# Side-chain preferences of a minibinder against thioredoxin

The starting design was a 75-residue helical minibinder, modelled with its second and third helices lying against a thioredoxin from Hyphomicrobiales. All structures and outcomes here were computed rather than measured.

The target sequence: MRNIVRSMRILSASAFVLLVSTAAGAVELKGYDQKSFEAAQKAGTPIIVDIWASWCPTCAAQQPIIEKLTSSSDFSDLTIFRVDFDKQKDVVRSFKAQSQSTLIAFKGDSETARSVGDTDAKSIEKLFRSTLKKN

The starting binder: GAEEEFERKLDELKELYKKELGEEKGKKIFEEQVKKFKKHAKKNEELYEPYYNEAIRLFKNLVKQERAKKAAKQQ

The predicted pose of the binder on its target:
């Protein structure tokens, strides 16, 4: 009499992997890649291009301001594409930028604002908000 | 060489930070940023001029912010 059919409990533990997918409304920060950028433009979502270098003191002064803005629900659909100024020279050139600490705002296909070296919280917020306006 | 010239330029700029932003505040800001730069650059001399230009830009922005804060307090 062998009734050892109880071992089937263990096989069903597959599902909790995944899918936590949905933290909808969180700002997406990612390294620049052309496909993702073009997809965001086609989707019409707000975009910031952050041309940045880890050694850059102006960039470092911008980051707390950017972090505060991205914690606001006003920017929950925003995507920030970080361009490494030193490693992605072709990308920097494609944006017609010449310096790290460059922030470029897009609404879909349209550039709405850009700045170089700005560390003022109010002017950076204004640049971010330009991605949200309809027209 | 280039490293010695860079260090001389940094020393001069640090004194400007201290003079215009306050001895303790200016010194702290400058030294923290230089430390980050040196850790990253690892004596890569190609980064010296770009870094110096960024440090100058940050200095000018910080001085402007201090002046604007002063003006706002005078109402």
């Amino acid at each position: 009499m062998r009734n050892i059919v109880r071992s089937m409990r263990i096989l069903s533990a597959s599902a909790f992997v995944l899918l936590v997918s949905t933290a909808a409304g969180a700002v997406e920060l990612k390294g620049y890649d052309q496909k993702s950028f073009e997809a965001a433009q086609k989707a019409g979502t707000p975009i910031i291009v952050d041309i940045w270098a880890s050694w850059c003191p102006t960039c470092a002064a911008q980051q707390p301001i950017i972090e505060k803005l991205t914690s606001s629900s006003d920017f929950s659909d925003l995507t920030i594409f970080r361009v490494d100024f030193d490693k992605q020279k072709d990308v920097v050139r494609s944006f017609k930028a010449q310096s790290q600490s460059t922030l470029i705002a897009f609404k879909g296909d349209s550039e709405t604002a850009r700045s170089v070296g700005d560390t003022d919280a109010k002017s950076i917020e204004k640049l971010f908000r330009s991605t949200l306006k309809k027209n | 060489g280039a490293e010695e010239e860079f260090e001389r330029k940094l020393d001069e700029l640090k004194e400007l930070y201290k003079k215009e932003l306050g001895e303790e505040k200016g010194k702290k800001i400058f030294e923290e940023q230089v430390k980050k730069f040196k850790k990253h650059a690892k004596k890569n001399e190609e980064l010296y001029e770009p870094y110096y230009n960024e440090a100058i830009r940050l200095f000018k922005n910080l001085v402007k912010q201090e002046r604007a804060k002063k003006a706002a307090k005078q109402q």

At one end of the site, the target presented W55 and P57. Binder residues F37, H40, L47 and P50 gathered around the tryptophan, Q33 and L58 met the proline, and Y51 touched both. In the middle, binder E54 hydrogen-bonded to target T58 and Q100, and binder R57 to target S99 and S101. Farther along helix 3, binder N61 and Q65 bonded to the target loop carrying G117 and T119.

1. For the Y51W variant, predicted affinity stayed about level with that of the starting design. The binder's tyrosine, on helix 3, had rested against target W55 and P57. Tryptophan kept both contacts and added a hydrogen bond to the W55 backbone. Meanwhile, binder E54 stopped packing against target W55 and Q100, and binder N61 lost its bond to target G117. Gains and losses may have cancelled, and the substitution was not kept.

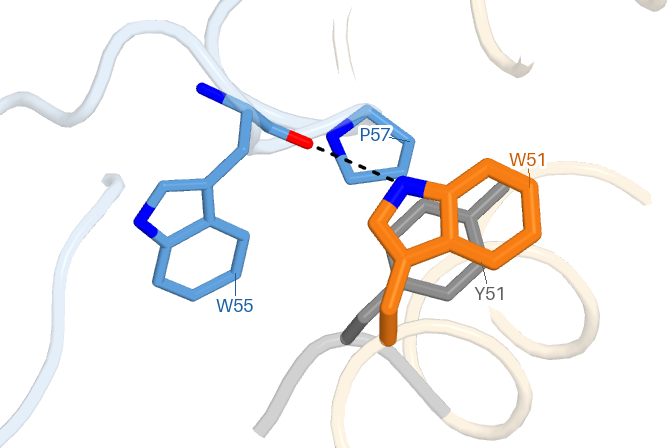
Y51W beside target W55 and P57, with the old side chain in gray, the new one in orange and target residues in blue. These views use one predicted model apiece and draw its polar contacts as dashes; the text counts only contacts that most of the models share.

2. Next came E54I, which was predicted to reduce binding. The binder's glutamate had lain along target W55, C56 and P57 while bonding to T58 and Q100. With isoleucine, the binder could not be placed reliably, so there were no new contacts to inspect. A branched hydrocarbon cannot make side-chain hydrogen bonds, which probably mattered in this polar spot.

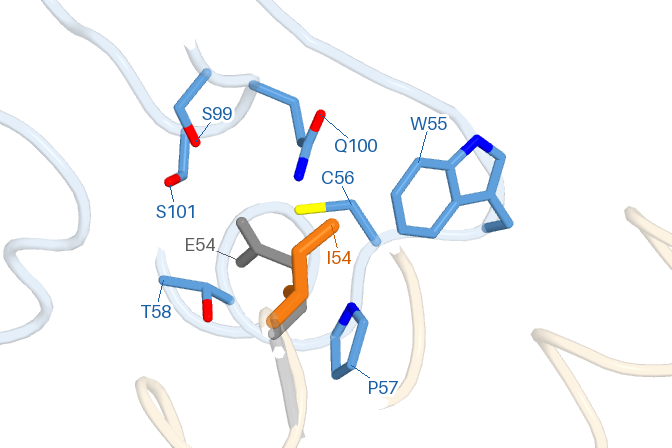
E54I laid onto the earlier design's pose, among target residues including P57, T58 and Q100.

3. With L47S, modelled binding was weaker than that of the starting design. The leucine, on binder helix 3, had leaned on target W55, whereas the serine variant had no dependable docking position. Serine is small and polar, and presumably offered the indole ring too little nonpolar surface.

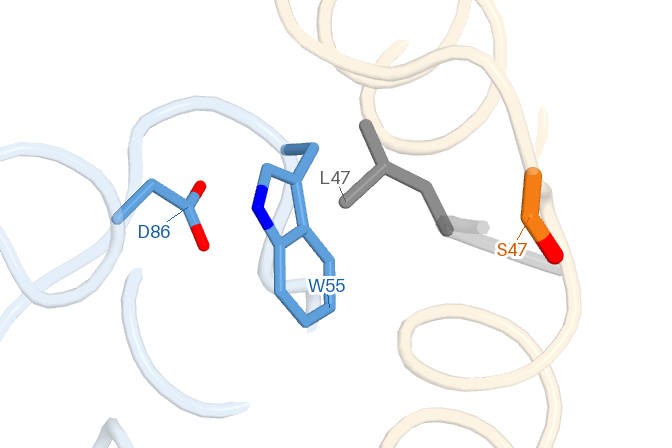
L47S superimposed on the earlier design's pose, with target W55 and D86.

4. N61T, set against the starting design, came out weaker in the prediction. The binder's asparagine had hydrogen-bonded to the backbone of target G117; with threonine, the arrangement of the complex was uncertain. Threonine is also polar, but it is shorter and branches close to the main chain, so its hydroxyl may have been unable to stand in for the amide.

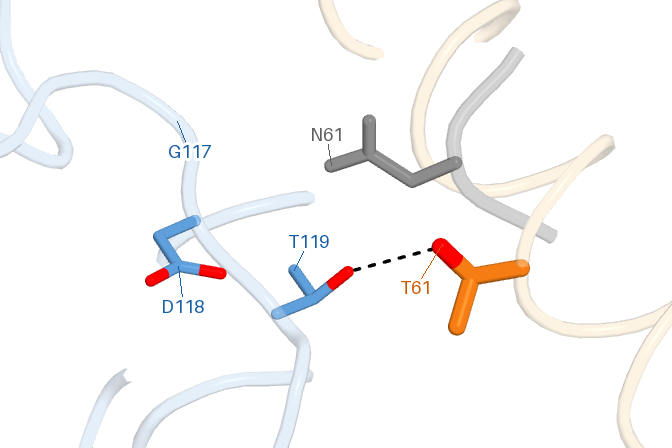
N61T beside target G117, D118 and T119.

5. Putting L47R into the starting design loosened its predicted grip on the target. In place of the leucine's contact with target W55, there was again no trustworthy picture of the interface. Arginine has ample length and can stack on aromatic rings, yet it too fell short. Taken with serine, this suggested a preference for a compact nonpolar group at binder position 47.

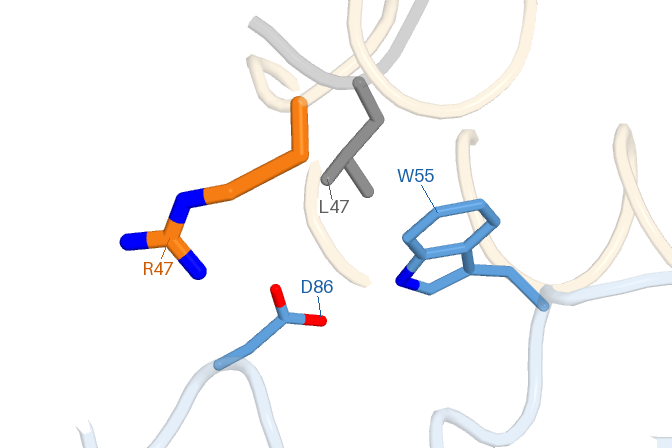
L47R laid onto the earlier design's pose, near target W55 and D86.

6. For the E54W variant, computed affinity fell relative to the starting design, and no well-defined binding mode emerged. A bulky indole had replaced the binder carboxylate that bonded to target T58 and Q100. Losing that acceptor and crowding the middle of the interface were both plausible causes, though neither could be confirmed from contacts.

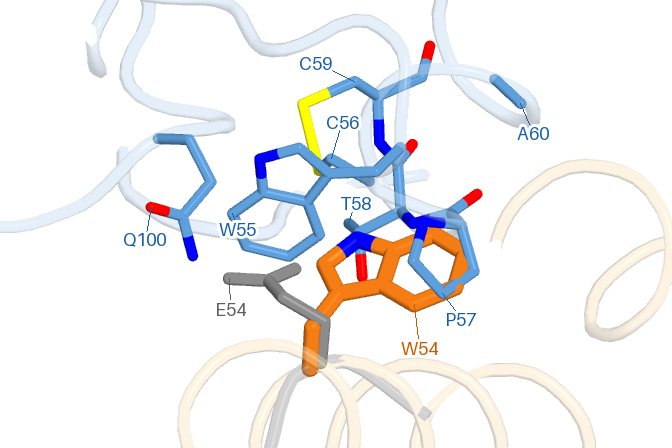
E54W superimposed on the earlier design's pose, with target W55 through A60 and Q100.

7. The prediction for R57Y was reduced binding. From binder helix 3, the arginine had reached target S99 and S101 with hydrogen bonds and had lain against G117. The tyrosine variant's position on the target was unresolved. A rigid ring with a lone hydroxyl was probably a poor replacement for a flexible chain tipped with hydrogen-bond donors.

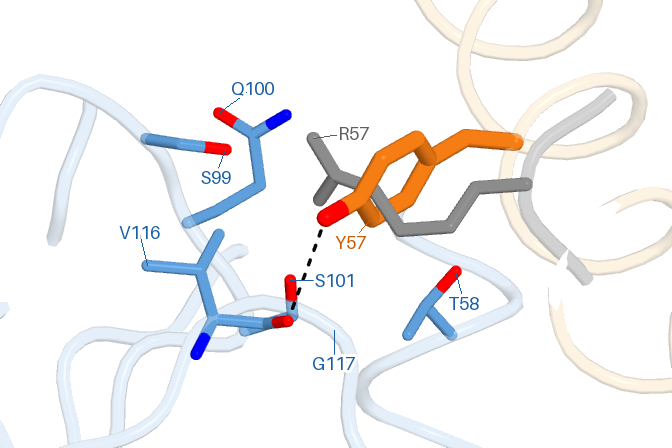
R57Y among target residues including S99, S101 and G117.

8. With E54D, predicted binding was far stronger than that of the starting design. Aspartate kept the bonds to target T58 and Q100 and the contact with P57, and it now also pressed against T58 and bonded to that residue's backbone. It gave up packing against target W55, C56 and Q100, and binder Q33 left target P57. Target T58 lies near the start of a helix, where exposed backbone NH groups welcome a carboxylate, and the shorter side chain likely placed its charge better there. E54D was carried forward in the best design so far.

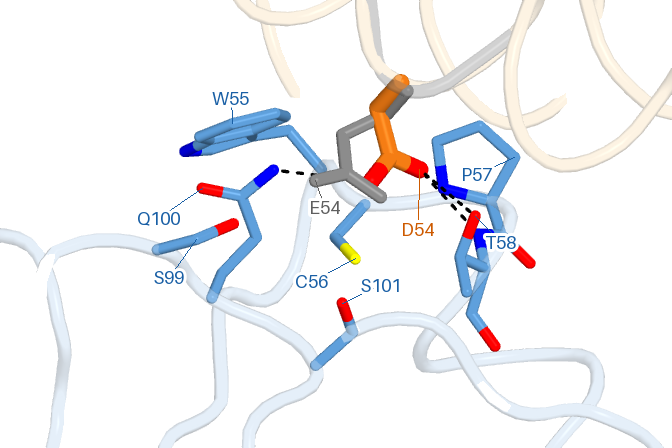
E54D among target residues including P57, T58 and Q100.

9. V63L, compared with the best design so far, was predicted to be weaker. Neither valine nor leucine at this helix 3 position touched the target consistently, yet the binder shifted. Binder F37 and L47 came off target W55, and binder R57 came off target G117. Instead, binder H40 met target P57, and binder N44 packed against target W55 and bonded to its backbone. The effect seemed indirect, perhaps passing through the packing of the binder's own helices.

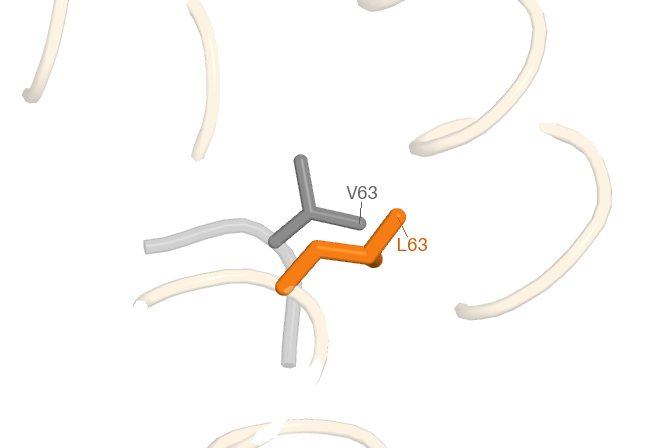
V63L on the binder, with no target residue near enough to be drawn.

10. Grafting Q65L onto the best design so far greatly loosened its modelled grip. The glutamine, late in binder helix 3, had hydrogen-bonded to both the backbone and the side chain of target T119. Leucine's side chain can do neither, and the variant could not be docked with any certainty. Although it lay at the edge of the site, this polar attachment appeared to matter a great deal.

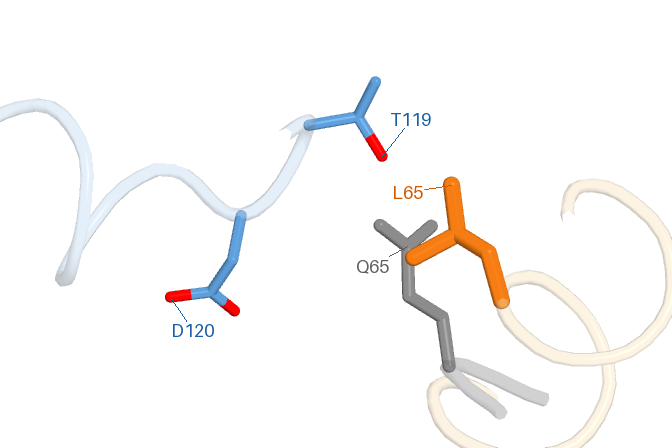
Q65L laid onto the earlier design's pose, beside target T119 and D120.

11. For the L58F variant, expected affinity fell sharply below that of the best design so far. The binder's leucine had sat against target P57. Phenylalanine lay against target T58 and A61 instead, and binder Q65 lost its bond to the backbone of target T119. The ring may have been too large for the leucine's place, disturbing contacts farther along helix 3.

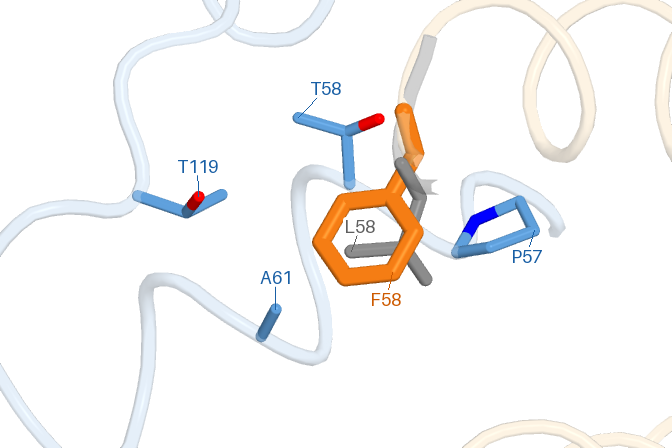
L58F with target P57, T58, A61 and T119.

12. Then came P50I, and the predicted call was a large reduction in binding. Isoleucine touched target W55 just as the binder's proline had, but neighbouring binder L47 lost its hold on that ring. This modest change did not fully explain so large a drop. Proline may also have shaped the early part of helix 3 in a way that isoleucine could not.

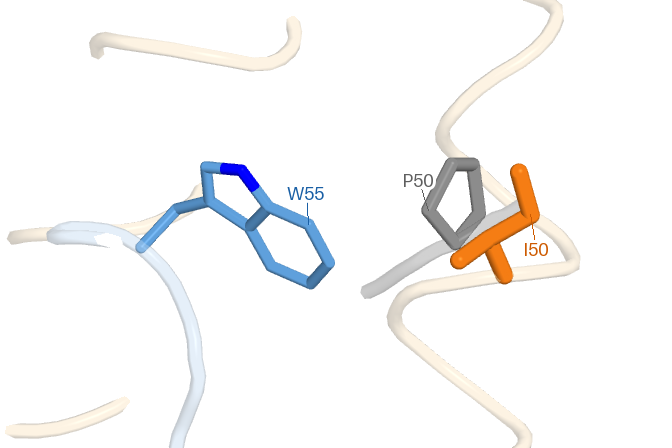
P50I next to target W55.

13. With Y51F, computed binding was stronger than that of the best design so far. In the design carrying E54D, the binder's tyrosine had touched only target P57, whereas phenylalanine reached both W55 and P57. Binder Q33 also returned to target P57, and binder R57 settled against target T58. Removing the hydroxyl probably let the ring sit more snugly on this nonpolar patch. Y51F was kept, making Y51F+E54D the best design so far.

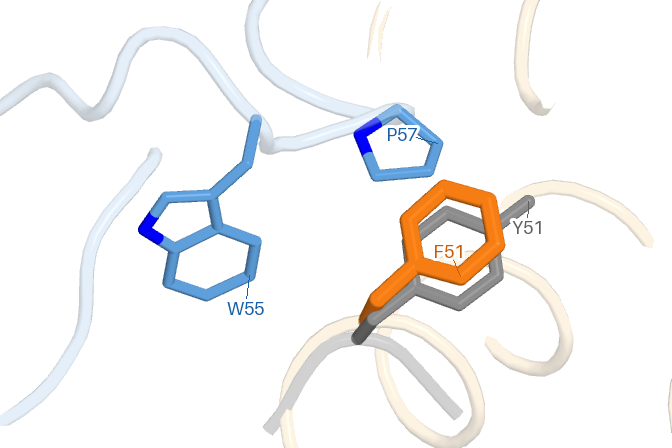
Y51F next to target W55 and P57.

14. F51I, against that new best design, gave weaker predicted binding. Isoleucine held on to target W55 but no longer reached P57. Contacts around it rearranged: binder F37 moved onto target C56 and P57, binder Q33 traded target P57 for A61, and binder H40 and R57 stopped touching target S54 and T58, respectively. A shorter, branched side chain apparently could not span the patch as a flat ring did.

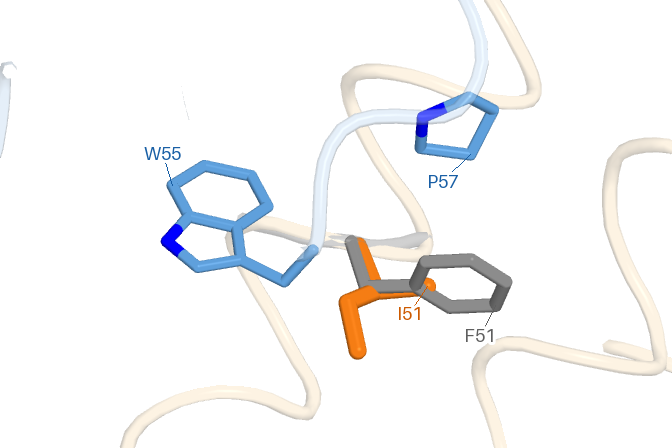
F51I with target W55 and P57.

15. Introducing D54Q into the best design so far loosened its predicted hold. The binder's glutamine still bonded to target T58 and Q100, and it added bonds to S99 and the Q100 backbone. However, it lost aspartate's bond to the T58 backbone and packed against C56 instead of T58. Glutamate had lacked that same bond, suggesting that a short carboxylate at the start of the target helix was worth more than extra polar contacts nearby.

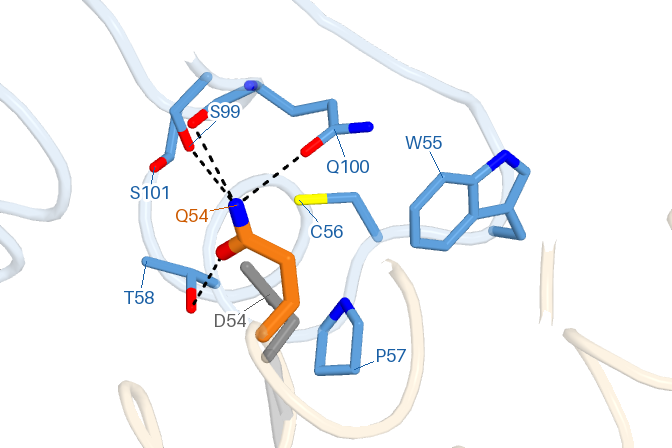
D54Q among target residues including C56, T58, S99 and Q100.

16. For the N61F variant, predicted affinity dropped far below that of the best design so far. In that design, the binder's asparagine bonded to the backbone of target G117 and also to T119. Phenylalanine merely rested against T119 and D120. Flanking bonds went too, from binder R57 to target S101 and from binder Q65 to the target T119 backbone. The bulky ring probably disrupted the polar network along this loop.

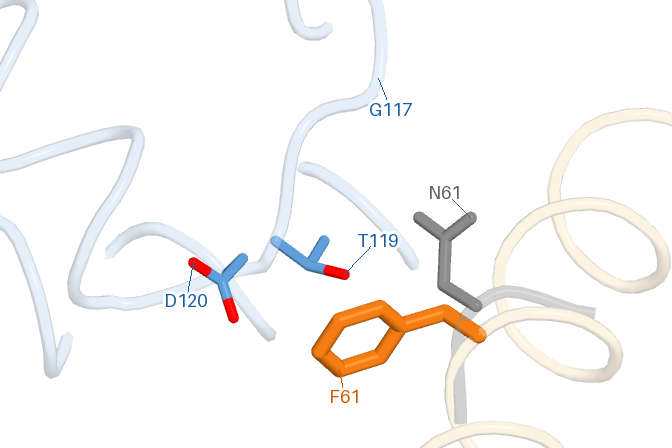
N61F beside target G117, T119 and D120.

17. On N61D, the computed verdict was reduced binding. The binder's aspartate bonded to target T119, including its backbone, but lost G117 and sat close to the negatively charged target D118. Binder F51 also left target W55, and binder D54 and R57 stopped packing against target T58, despite new contacts with target C56 and D120. Aspartate matches asparagine in size, so charge repulsion and the missing amide donor were the likely causes.

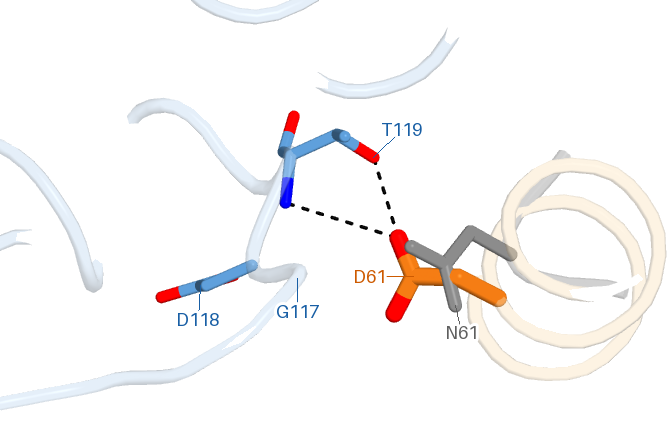
N61D with target G117, D118 and T119.

18. With F51V, modelled binding was far weaker than that of the best design so far. Like isoleucine, valine touched target W55 alone, and binder F37 moved onto target P57. Binder Q33 lost that proline, and binder R57 drew away from target T58 and G117. New contacts between binder Q65 and target D120 evidently did not compensate. The decline from phenylalanine through isoleucine to valine fitted a need for enough reach to cover both target rings.

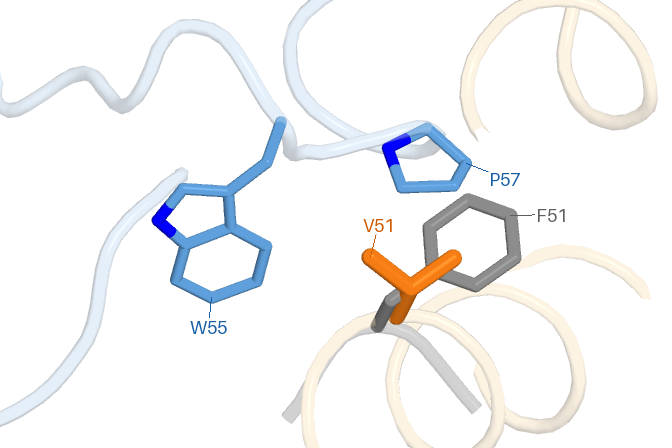
F51V beside target W55 and P57.

19. N61L, compared with the best design so far, was predicted to be far weaker. Leucine touched target T119 but made none of the asparagine's hydrogen bonds. Binder Q65 also lost its bond to the T119 backbone, and binder R57 its contact with target T58. Because leucine roughly resembles asparagine in shape, the result pointed to the amide's chemistry as the important feature.

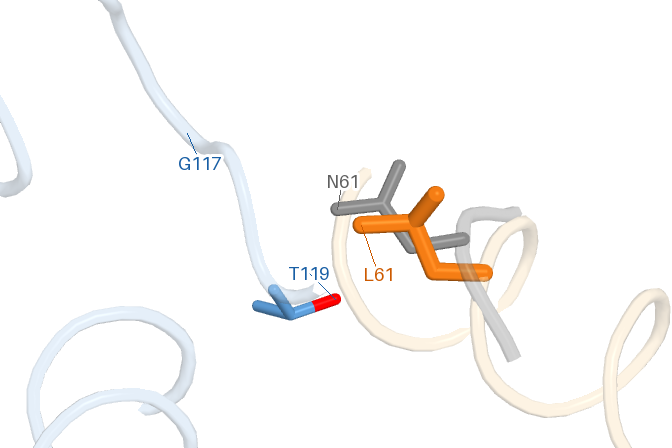
N61L next to target G117 and T119.

The best design overall was Y51F+E54D, with a confidently modelled interface and predicted binding far better than that of the start.

Its sequence: GAEEEFERKLDELKELYKKELGEEKGKKIFEEQVKKFKKHAKKNEELYEPFYNDAIRLFKNLVKQERAKKAAKQQ

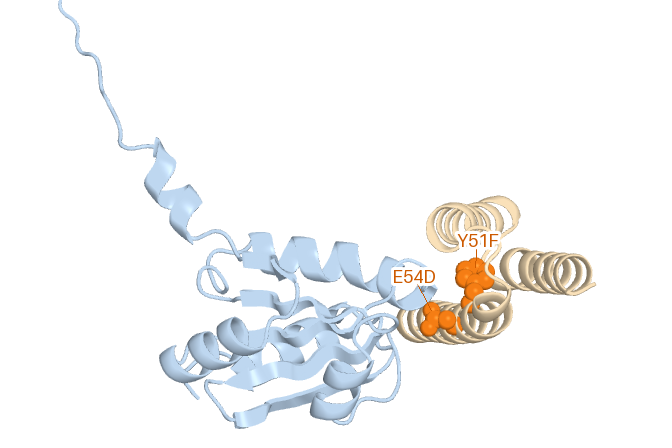
The whole final complex, with the target in pale blue, the binder in pale orange and the Y51F+E54D side chains as orange spheres.

So what did this target want from a binder? Around target W55 and P57, the predictions favored closely fitted nonpolar side chains. Binder position 51 did best with phenylalanine, which spanned both rings; tryptophan only matched tyrosine, and smaller branched residues fell behind phenylalanine. Leucine at 47, proline at 50 and leucine at 58 were preferred to the replacements tried. Binder Q33, F37 and H40 supported this end of the site but were never varied.

Across the rest of the site, the predictions favored well-placed polar groups on the binder: aspartate at 54 for target T58 and Q100, arginine at 57 for target S99 and S101, asparagine at 61 for target G117 and T119, and glutamine at 65 for target T119. They argued against hydrophobic or aromatic replacements at those positions, a longer side chain at 54, threonine at 61 and a negative charge beside target D118. They also disfavored added bulk at binder position 58, and even at 63, which made no steady contact with the target.